Mutating a minibinder against the copper chaperone PCu(A)C

A leucine sits in a loop of mostly small residues on PCu(A)C, a copper chaperone from Deinococcus. Together with nearby strands bearing methionines and other nonpolar side chains, and several charged residues, it forms the site for a 91-residue helical minibinder. All structures and binding effects here come from building and assessing computer models, not from measurement.

Target sequence: MNHPRRFLAAALLLASLGACAPKQDPGGANTAPPLTTSTGVRIEGAELREGLPGGEDGVLYLTLTNTGETEVKLLGGRTPVAQEIVPMRDHSAGGTLAPTLAPGEELAFKPGGNHLMLMDLKRPPEVGEKIDVTLNFAPGGEVTLNVPVNPY

Starting binder sequence: DEFRSMLTYMKVMVKLFVRKLEAPGITKEEVKEEKKDFIKDIKEIKKETDNEEFLEILEEVLEILEKNDDKDTLIKKGKEKIKELEEMLAQ

Predicted starting complex, target first:
Amino acid sequence: MNHPRRFLAAALLLASLGACAPKQDPGGANTAPPLTTSTGVRIEGAELREGLPGGEDGVLYLTLTNTGETEVKLLGGRTPVAQEIVPMRDHSAGGTLAPTLAPGEELAFKPGGNHLMLMDLKRPPEVGEKIDVTLNFAPGGEVTLNVPVNPY
Amino acid sequence: DEFRSMLTYMKVMVKLFVRKLEAPGITKEEVKEEKKDFIKDIKEIKKETDNEEFLEILEEVLEILEKNDDKDTLIKKGKEKIKELEEMLAQ
């Protein structure tokens, strides 16, 4: 096991303790509006976390649901604030290089689980701004979200 | 396009490995653990693809990891692999 997974697990524990409030509205109040791609992939709950001082990478959370009739892969993405966007897996979620969604399948990128890593930030995302993120699907191509930045 | 995403993923994984080895105060035991973890990750990735060109890249990274124990050598060869992957992506 990689030591970075221990850091993610610790973050999960802290997040789960803070998220014990009853009647929490899933999807959060400050996320990008839901969007469905041309191939039927519903994207919801998209949010970025603010950059840490001195931090080299960022994180994007969202949920994908394939409501279409064909298999779709998430190849990755791009954003003006980072060099790369790469899907990152942990053990509990299973893994693939390009996550694949069968018809009806859901794939969540949430704290303590899978995440989309913004590798090599050009600048830290700041709370209160919205940042364009383009996701690349096969089939279907690119789709761009305007994603709000939330506190970590 | 899918192959390009595989190359990008591998580049990021190698970059993360190099960063871990460059951490101030990293011990020889920690280097060995990071190698073991990365080798395990590469072997899992090999199960996810039958793309022959990408499998060759995975074998090259495995060879670097399996044949070298020295931190500075691993960092050097990791950076060389990153540059190679960047050149492939620039095509």

The loop leucine is target L97, initially surrounded by binder M6 and Y9 from helix 1, I45 from helix 2, T49 from a loop and F54 from helix 3. Helix 1 supplies the rest of the interface. Its E2 pairs with target K73, S5 rests on target L75, and T8 and K11 meet target E84. Further along, binder V12 and L16 cover target V86, M117 and M119, while binder K15 and R19 reach an acidic patch formed by target E56, D57 and D120.

Every mutation is in the binder. Each variant is compared with the parent, the best design up to that point.

Variant 1. D1Y/D37E is predicted to bind far worse than the starting design. At the binder's N terminus, D1 grazes target L75 and N136, whereas Y1 finds no lasting partner. Position 37 in helix 2 has none with either side chain. The binder shifts, and its E2 stops packing against target K73. The bulky tyrosine may unsettle this end of helix 1, but the two mutations cannot be separated.

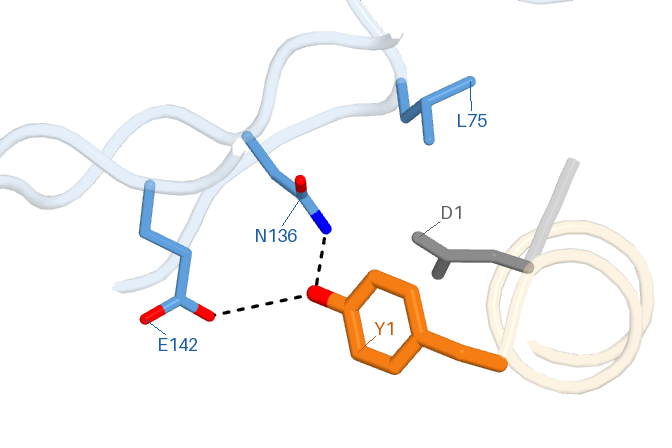
D1Y is shown with target L75, N136 and E142, with the old side chain gray, the new one orange and target residues blue. These views use one predicted model apiece and draw its polar contacts as dashes; the text follows the consensus of the predictions, so the two can differ.

Variant 2. With M13L, the modelled interface improves. M13 in helix 1 has no consistent contact with the target, and L13 only brushes target M88, which hardly explains the gain. Leucine favors helices and is less flexible than methionine, so it may help hold this face of the helix in shape. This variant becomes the parent.

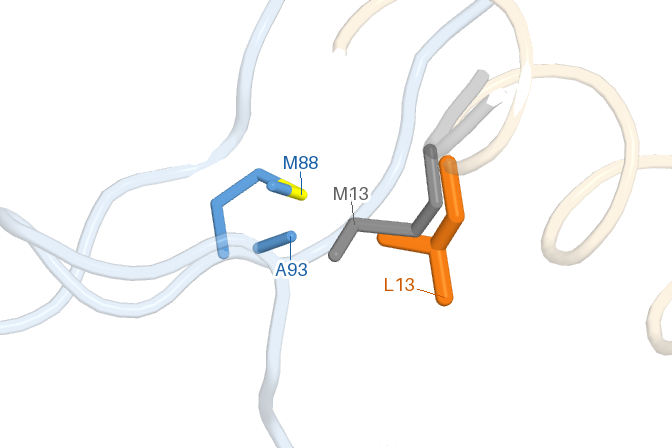
M13L is shown with target M88 and A93.

Variant 3. S5A/D70E leaves predicted binding about the same. Alanine at position 5 of helix 1 lies against target L75 as serine does, and binder loop position 70 makes no lasting contact either way. The serine hydroxyl seems dispensable in this setting. The parent is kept.

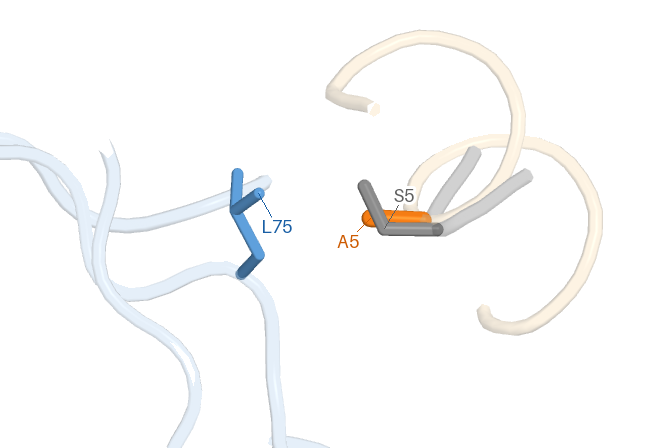
S5A is shown with target L75.

Variant 4. Y9S/I45F is expected to reduce affinity. Binder Y9 lies against target L97, while the much smaller S9 only skims target V86, T96 and L97. In helix 2, F45 keeps the contact with target L97 and adds G95. Binder S5 gains a hydrogen bond to the target L75 backbone, and binder L13 settles against target M88. These gains may not repay the loss of the tyrosine ring, and the pair is dropped.

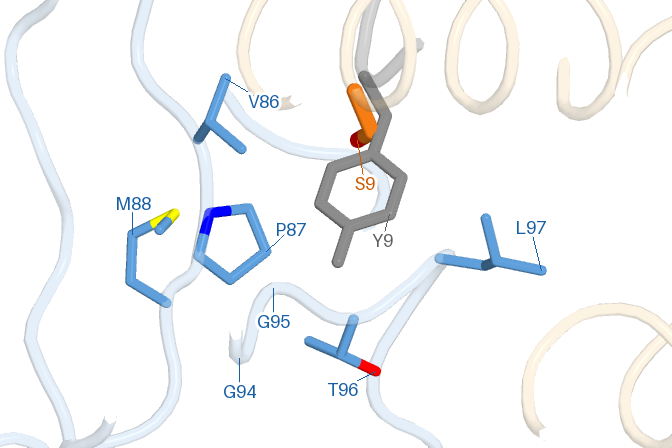
Y9S is shown with target V86 to M88 and G94 to L97.

Variant 5. For T8N/V12Y, predicted binding is far worse. In the parent's helix 1, T8 touches target E84, and V12 fits among target E84, V86 and M119. The variant cannot be placed reliably on the target, so its contacts are unknown. A tyrosine is plausibly too large for the valine's space, although N8 may also contribute.

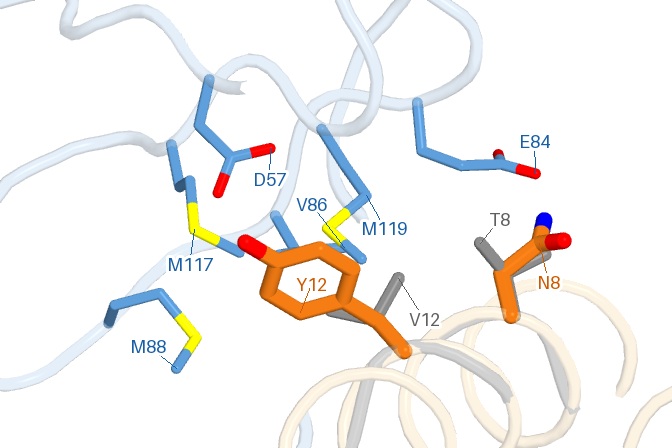
V12Y and T8N are overlaid on the parent's pose, with target residues including E84, V86, M117 and M119.

Variant 6. With S5A/L13G, the modelled interface deteriorates sharply. Binder A5 still meets target L75, but G13 loses the light touch on target M88. As the binder shifts, its Y9 gains target V86, P87 and A98, while its T8 and R19 stop packing against target E84 and M119, respectively. Since S5A appears harmless in variant 3, glycine is the likelier cause: it removes a side chain and tends to loosen a helix.

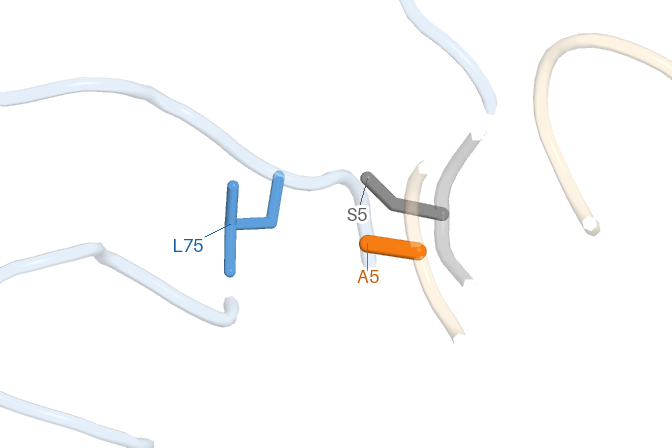
S5A is shown beside target L75.

Variant 7. T8Y/K15S is predicted to bind worse. Binder K15 lies along target M119 and forms a salt bridge with target D120, using both its hydrocarbon stem and its charged tip. Serine has neither feature. The binder adopts a different pose, with S15 against target E84, the former partner of binder T8, and Y8 against target R78. Either mutation could drive this rearrangement.

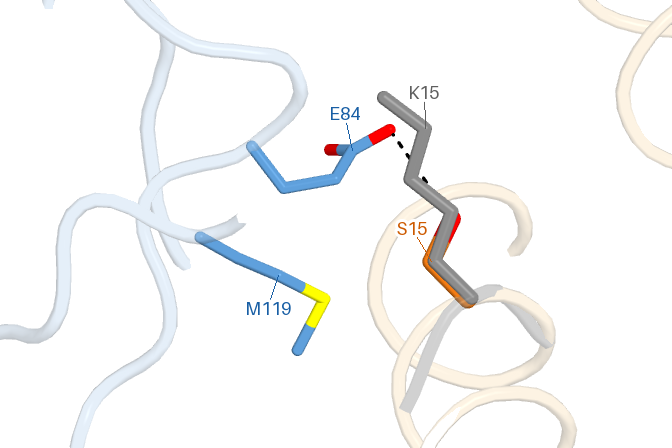
K15S is shown with target E84 and M119, with the parent overlaid on the new pose.

Variant 8. M6N/Y9S is expected to enhance affinity. Binder N6 keeps the contact with target L97, and S9 now sits against target T96 and hydrogen-bonds to its backbone. Elsewhere, binder S5 bonds to the target L75 backbone, and binder K11 and D41 pack against target E84 and A93, respectively. Small polar side chains may suit the loop's accessible backbone. Y9S also occurs in variant 4, so its value seems to depend on the accompanying mutation. Both mutations join M13L in the parent.

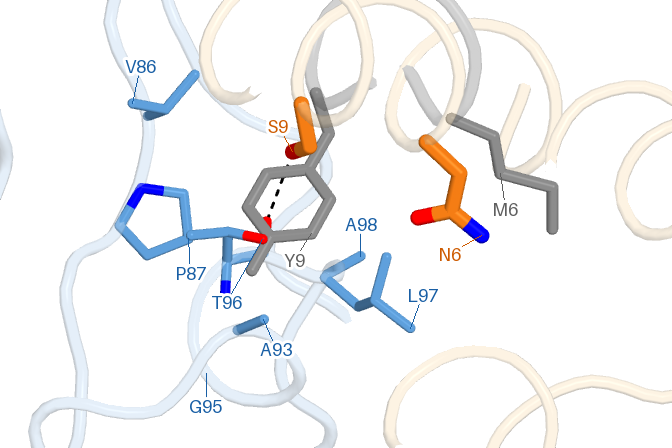
Y9S and M6N are shown with target residues including T96, L97 and A98.

Variant 9. N6I/I45E is predicted to bind much worse. Binder I6 has only a glancing contact with target L97. E45 gives up target A93 but lies against T96 and L97, bonding to the latter's backbone, and the packing newly gained by binder K11 and D41 disappears. One possible reason is that a hydrogen bond does not repay the cost of stripping water from a carboxylate beside a leucine.

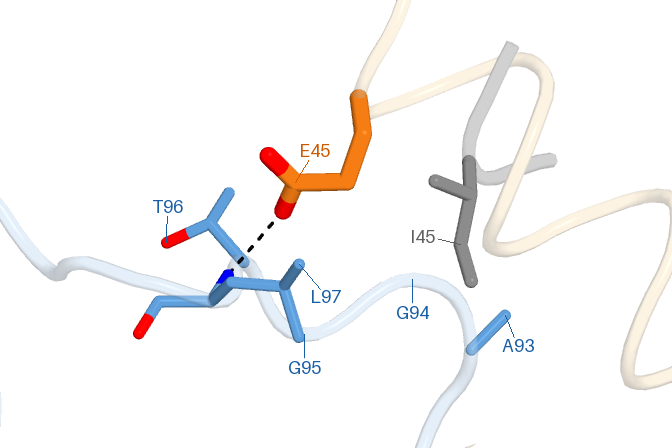
I45E is shown with the target loop from A93 to L97.

Variant 10. K15D is expected to reduce affinity greatly. The aspartate still touches target M119, but the salt bridge to target D120 gives way to neighboring negative charges. The pose shifts and binder S9 loses its hold on target T96, although binder L13 and L16 gain target M88 and M117, respectively. As a single mutation, this is good evidence that the acidic patch favors a positive partner at position 15.

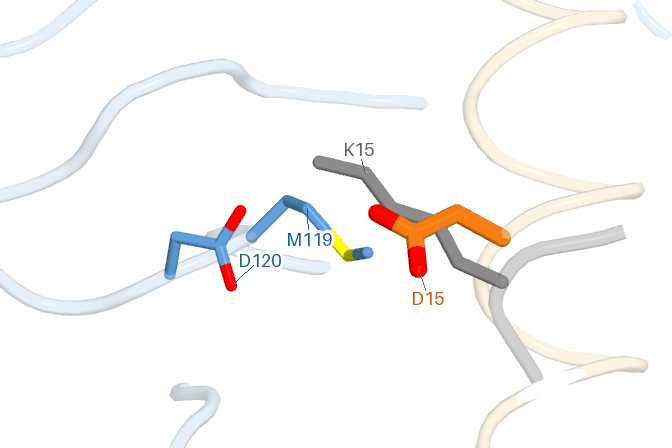
K15D is shown with target M119 and D120.

Variant 11. With E2F/E48L, the modelled interface deteriorates severely. Binder E2 loses its salt bridge to target K73, and in a different pose F2 lands on target G140 and G141. In helix 2, E48 only skims target G94 and L97, whereas L48 lies against target E71, K73, A138 and P139. Exchanging surface charges for nonpolar groups may invite a competing, poorer arrangement.

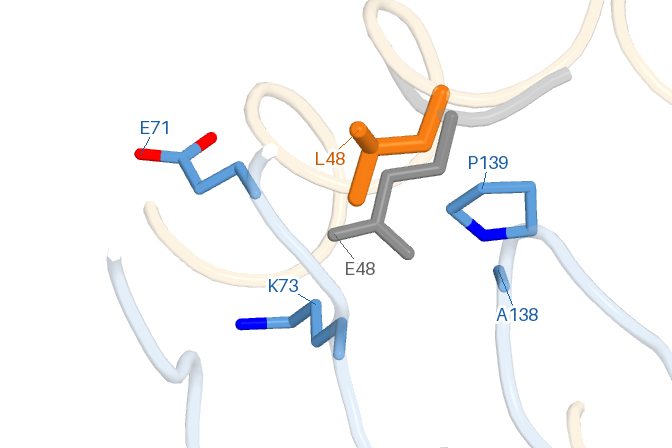
E48L is shown with target E71, K73, A138 and P139, with the parent overlaid on the new pose.

Variant 12. E2S/I45Q is predicted to bind far worse. Binder S2, short and uncharged, grazes target K73 and L75 without a salt bridge. Q45 retains target L97 but loses A93, and binder S9 no longer bonds to the target T96 backbone. Both the missing charge pair and the more polar group beside the loop leucine could contribute.

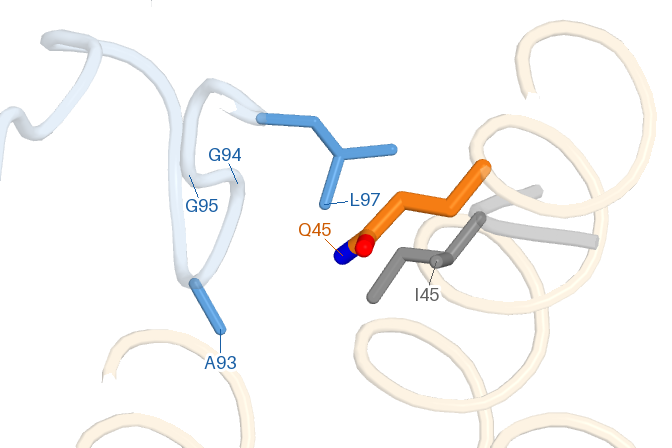
I45Q is shown with target A93, G94, G95 and L97.

Variant 13. S5A/I45F is predicted to bind better. Binder A5 stays against target L75, though it cannot make serine's hydrogen bond. F45 leaves target A93 and spreads across G95, T96 and L97. Binder S9 loses target T96, but binder L13 reaches target G95, binder L16 meets target M117, and binder D41 forms a salt bridge with target R89. A flat ring can lie close to a glycine-rich backbone, and variant 3 suggests that S5A matters little, but neither mutation is tested alone. Variant 4 shows that F45 does not ensure a gain in every background. Both mutations are carried forward.

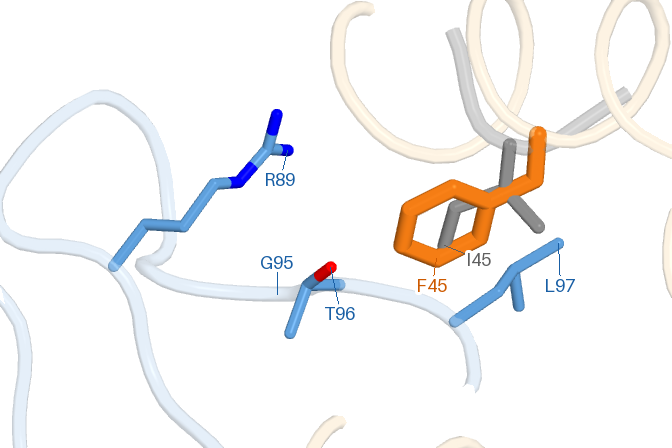
I45F is shown with target R89, G95, T96 and L97, with the previous parent overlaid on the new pose.

Variant 14. N6Q is expected to reduce affinity sharply. In the current parent, N6 rests on target L97 and hydrogen-bonds to the target A98 backbone. Glutamine loses that bond and scarcely reaches the leucine, while binder D41 loses its links to target R89 and the G95 backbone. The amide is the same but sits one methylene further out, so side-chain length appears to matter here.

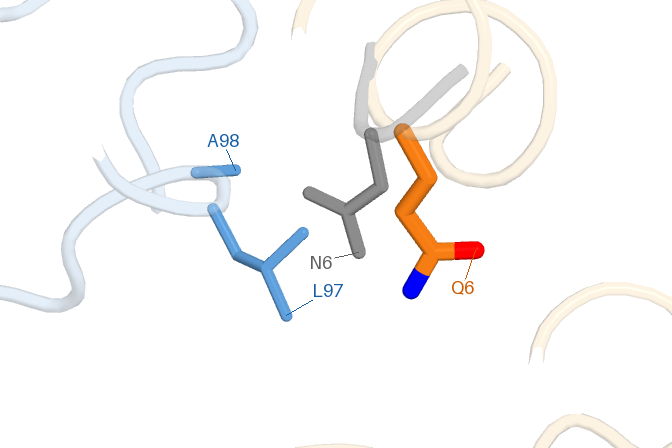
N6Q is shown with target L97 and A98.

Variant 15. With L13H/F45Y, the modelled interface deteriorates. Binder position 13 moves from target G95 to M88, and Y45 keeps target G95 but loses T96 and L97. Binder D41 again parts from target R89 and the G95 backbone. Both mutations put polar atoms where nonpolar side chains meet the loop, which may disturb its fit.

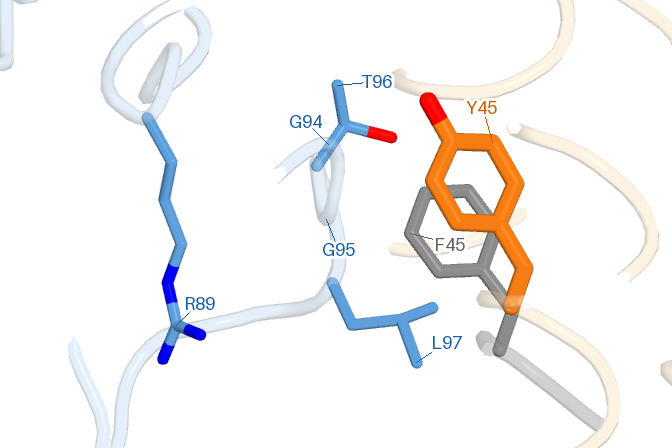
F45Y is shown with target R89 and G94 to L97.

Variant 16. E30M has essentially no effect on predicted affinity. Neither glutamate nor methionine at this helix 2 position engages the target consistently, which probably explains why removing a charge matters so little. The parent stays as it is.

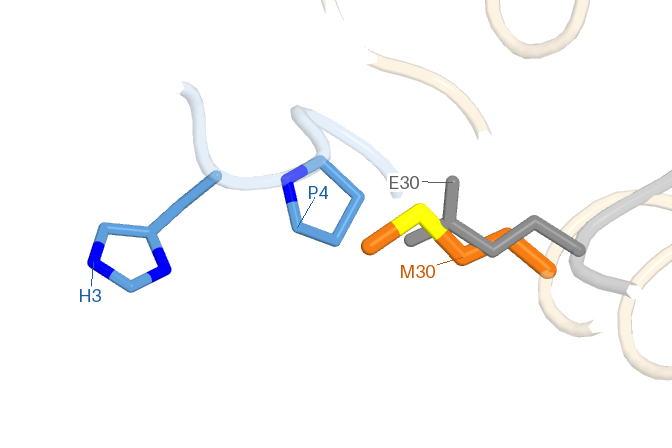
E30M is shown with target H3 and P4.

Variant 17. For N6Q/F45V, predicted binding is much worse. Binder Q6 has no lasting target contact, and the small V45 keeps target L97 but leaves G95 and T96. Binder S9 and L13 now touch target L97, while binder D41 loses its bond to the target G95 backbone. N6Q alone already causes a large loss, so the cost of the valine cannot be judged.

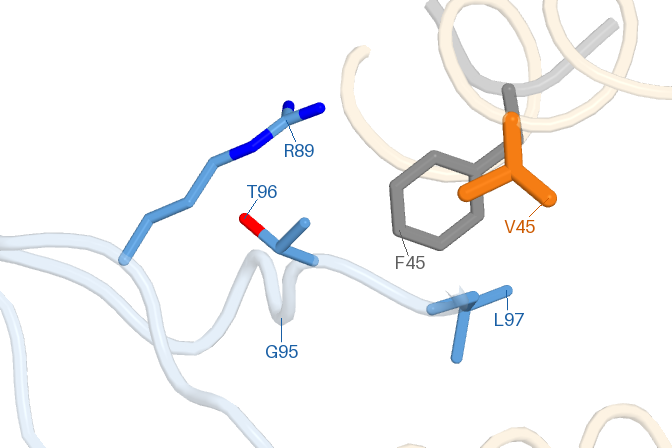
F45V is shown with target R89, G95, T96 and L97.

Variant 18. V12I is predicted to bind worse. Isoleucine meets the same target residues as valine, E84, V86 and M119, and binder L16 even gains target M88. The contacts do not explain the loss. The extra carbon may crowd a snug site, a reading consistent with the tyrosine in variant 5.

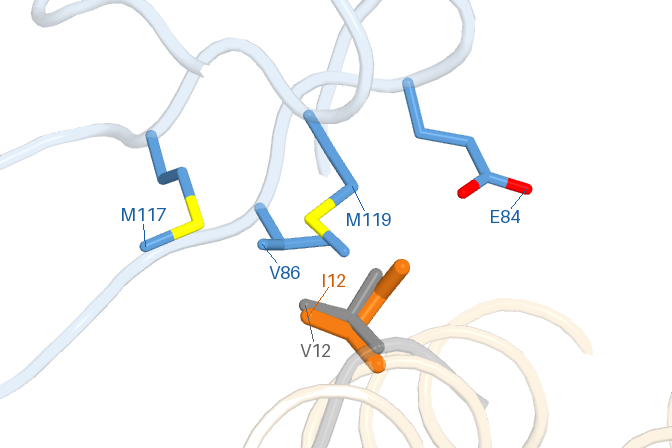
V12I is shown with target E84, V86, M117 and M119.

The best design is variant 13, which carries S5A/M6N/Y9S/M13L/I45F relative to the start. It is predicted to bind far better than the starting design, and its interface is modelled with confidence.

Final binder sequence: DEFRANLTSMKVLVKLFVRKLEAPGITKEEVKEEKKDFIKDIKEFKKETDNEEFLEILEEVLEILEKNDDKDTLIKKGKEKIKELEEMLAQ

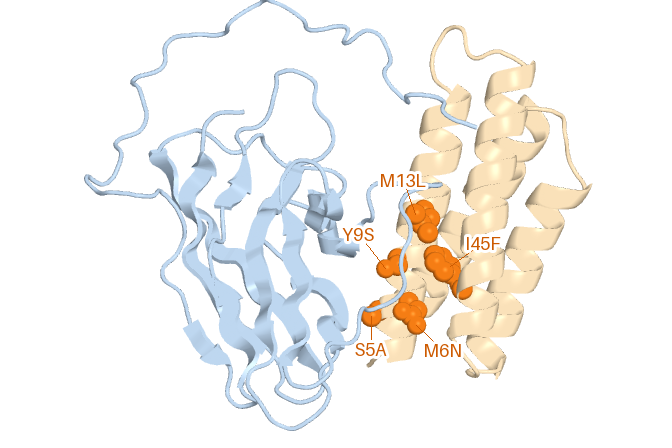
The final complex is shown with the target pale blue, the binder pale orange and the side chains that differ from the start as orange spheres.

At the target loop, the predictions favor a binder that covers L97 and also hydrogen-bonds to the surrounding backbone. Binder F45 and F54 provide nonpolar cover, and binder N6 has the reach to bond to target A98. Serine at binder position 9 is favored together with that asparagine, and leucine is preferred to methionine at 13. In the final model, binder D41 bonds to target S92 and the backbone from A93 to G95, and joins binder E44 in pairing with target R89, though neither acid is tested by mutation.

Along the target strands, the models favor compact side chains: alanine or serine at binder position 5 against target L75, and valine at 12, which shares the nonpolar patch with binder L16. Complementary charges complete the interface, with binder E2 facing target K73, binder K11 facing target E84, and binder K15 and R19 facing the acidic patch.

The clearest things to avoid, according to single mutations in the binder, are a negative charge at 15, a longer amide at 6 and extra bulk at 12. With less certainty, the paired mutations also argue against glycine or histidine at 13, polar groups at 45 and loss of the acid at 2.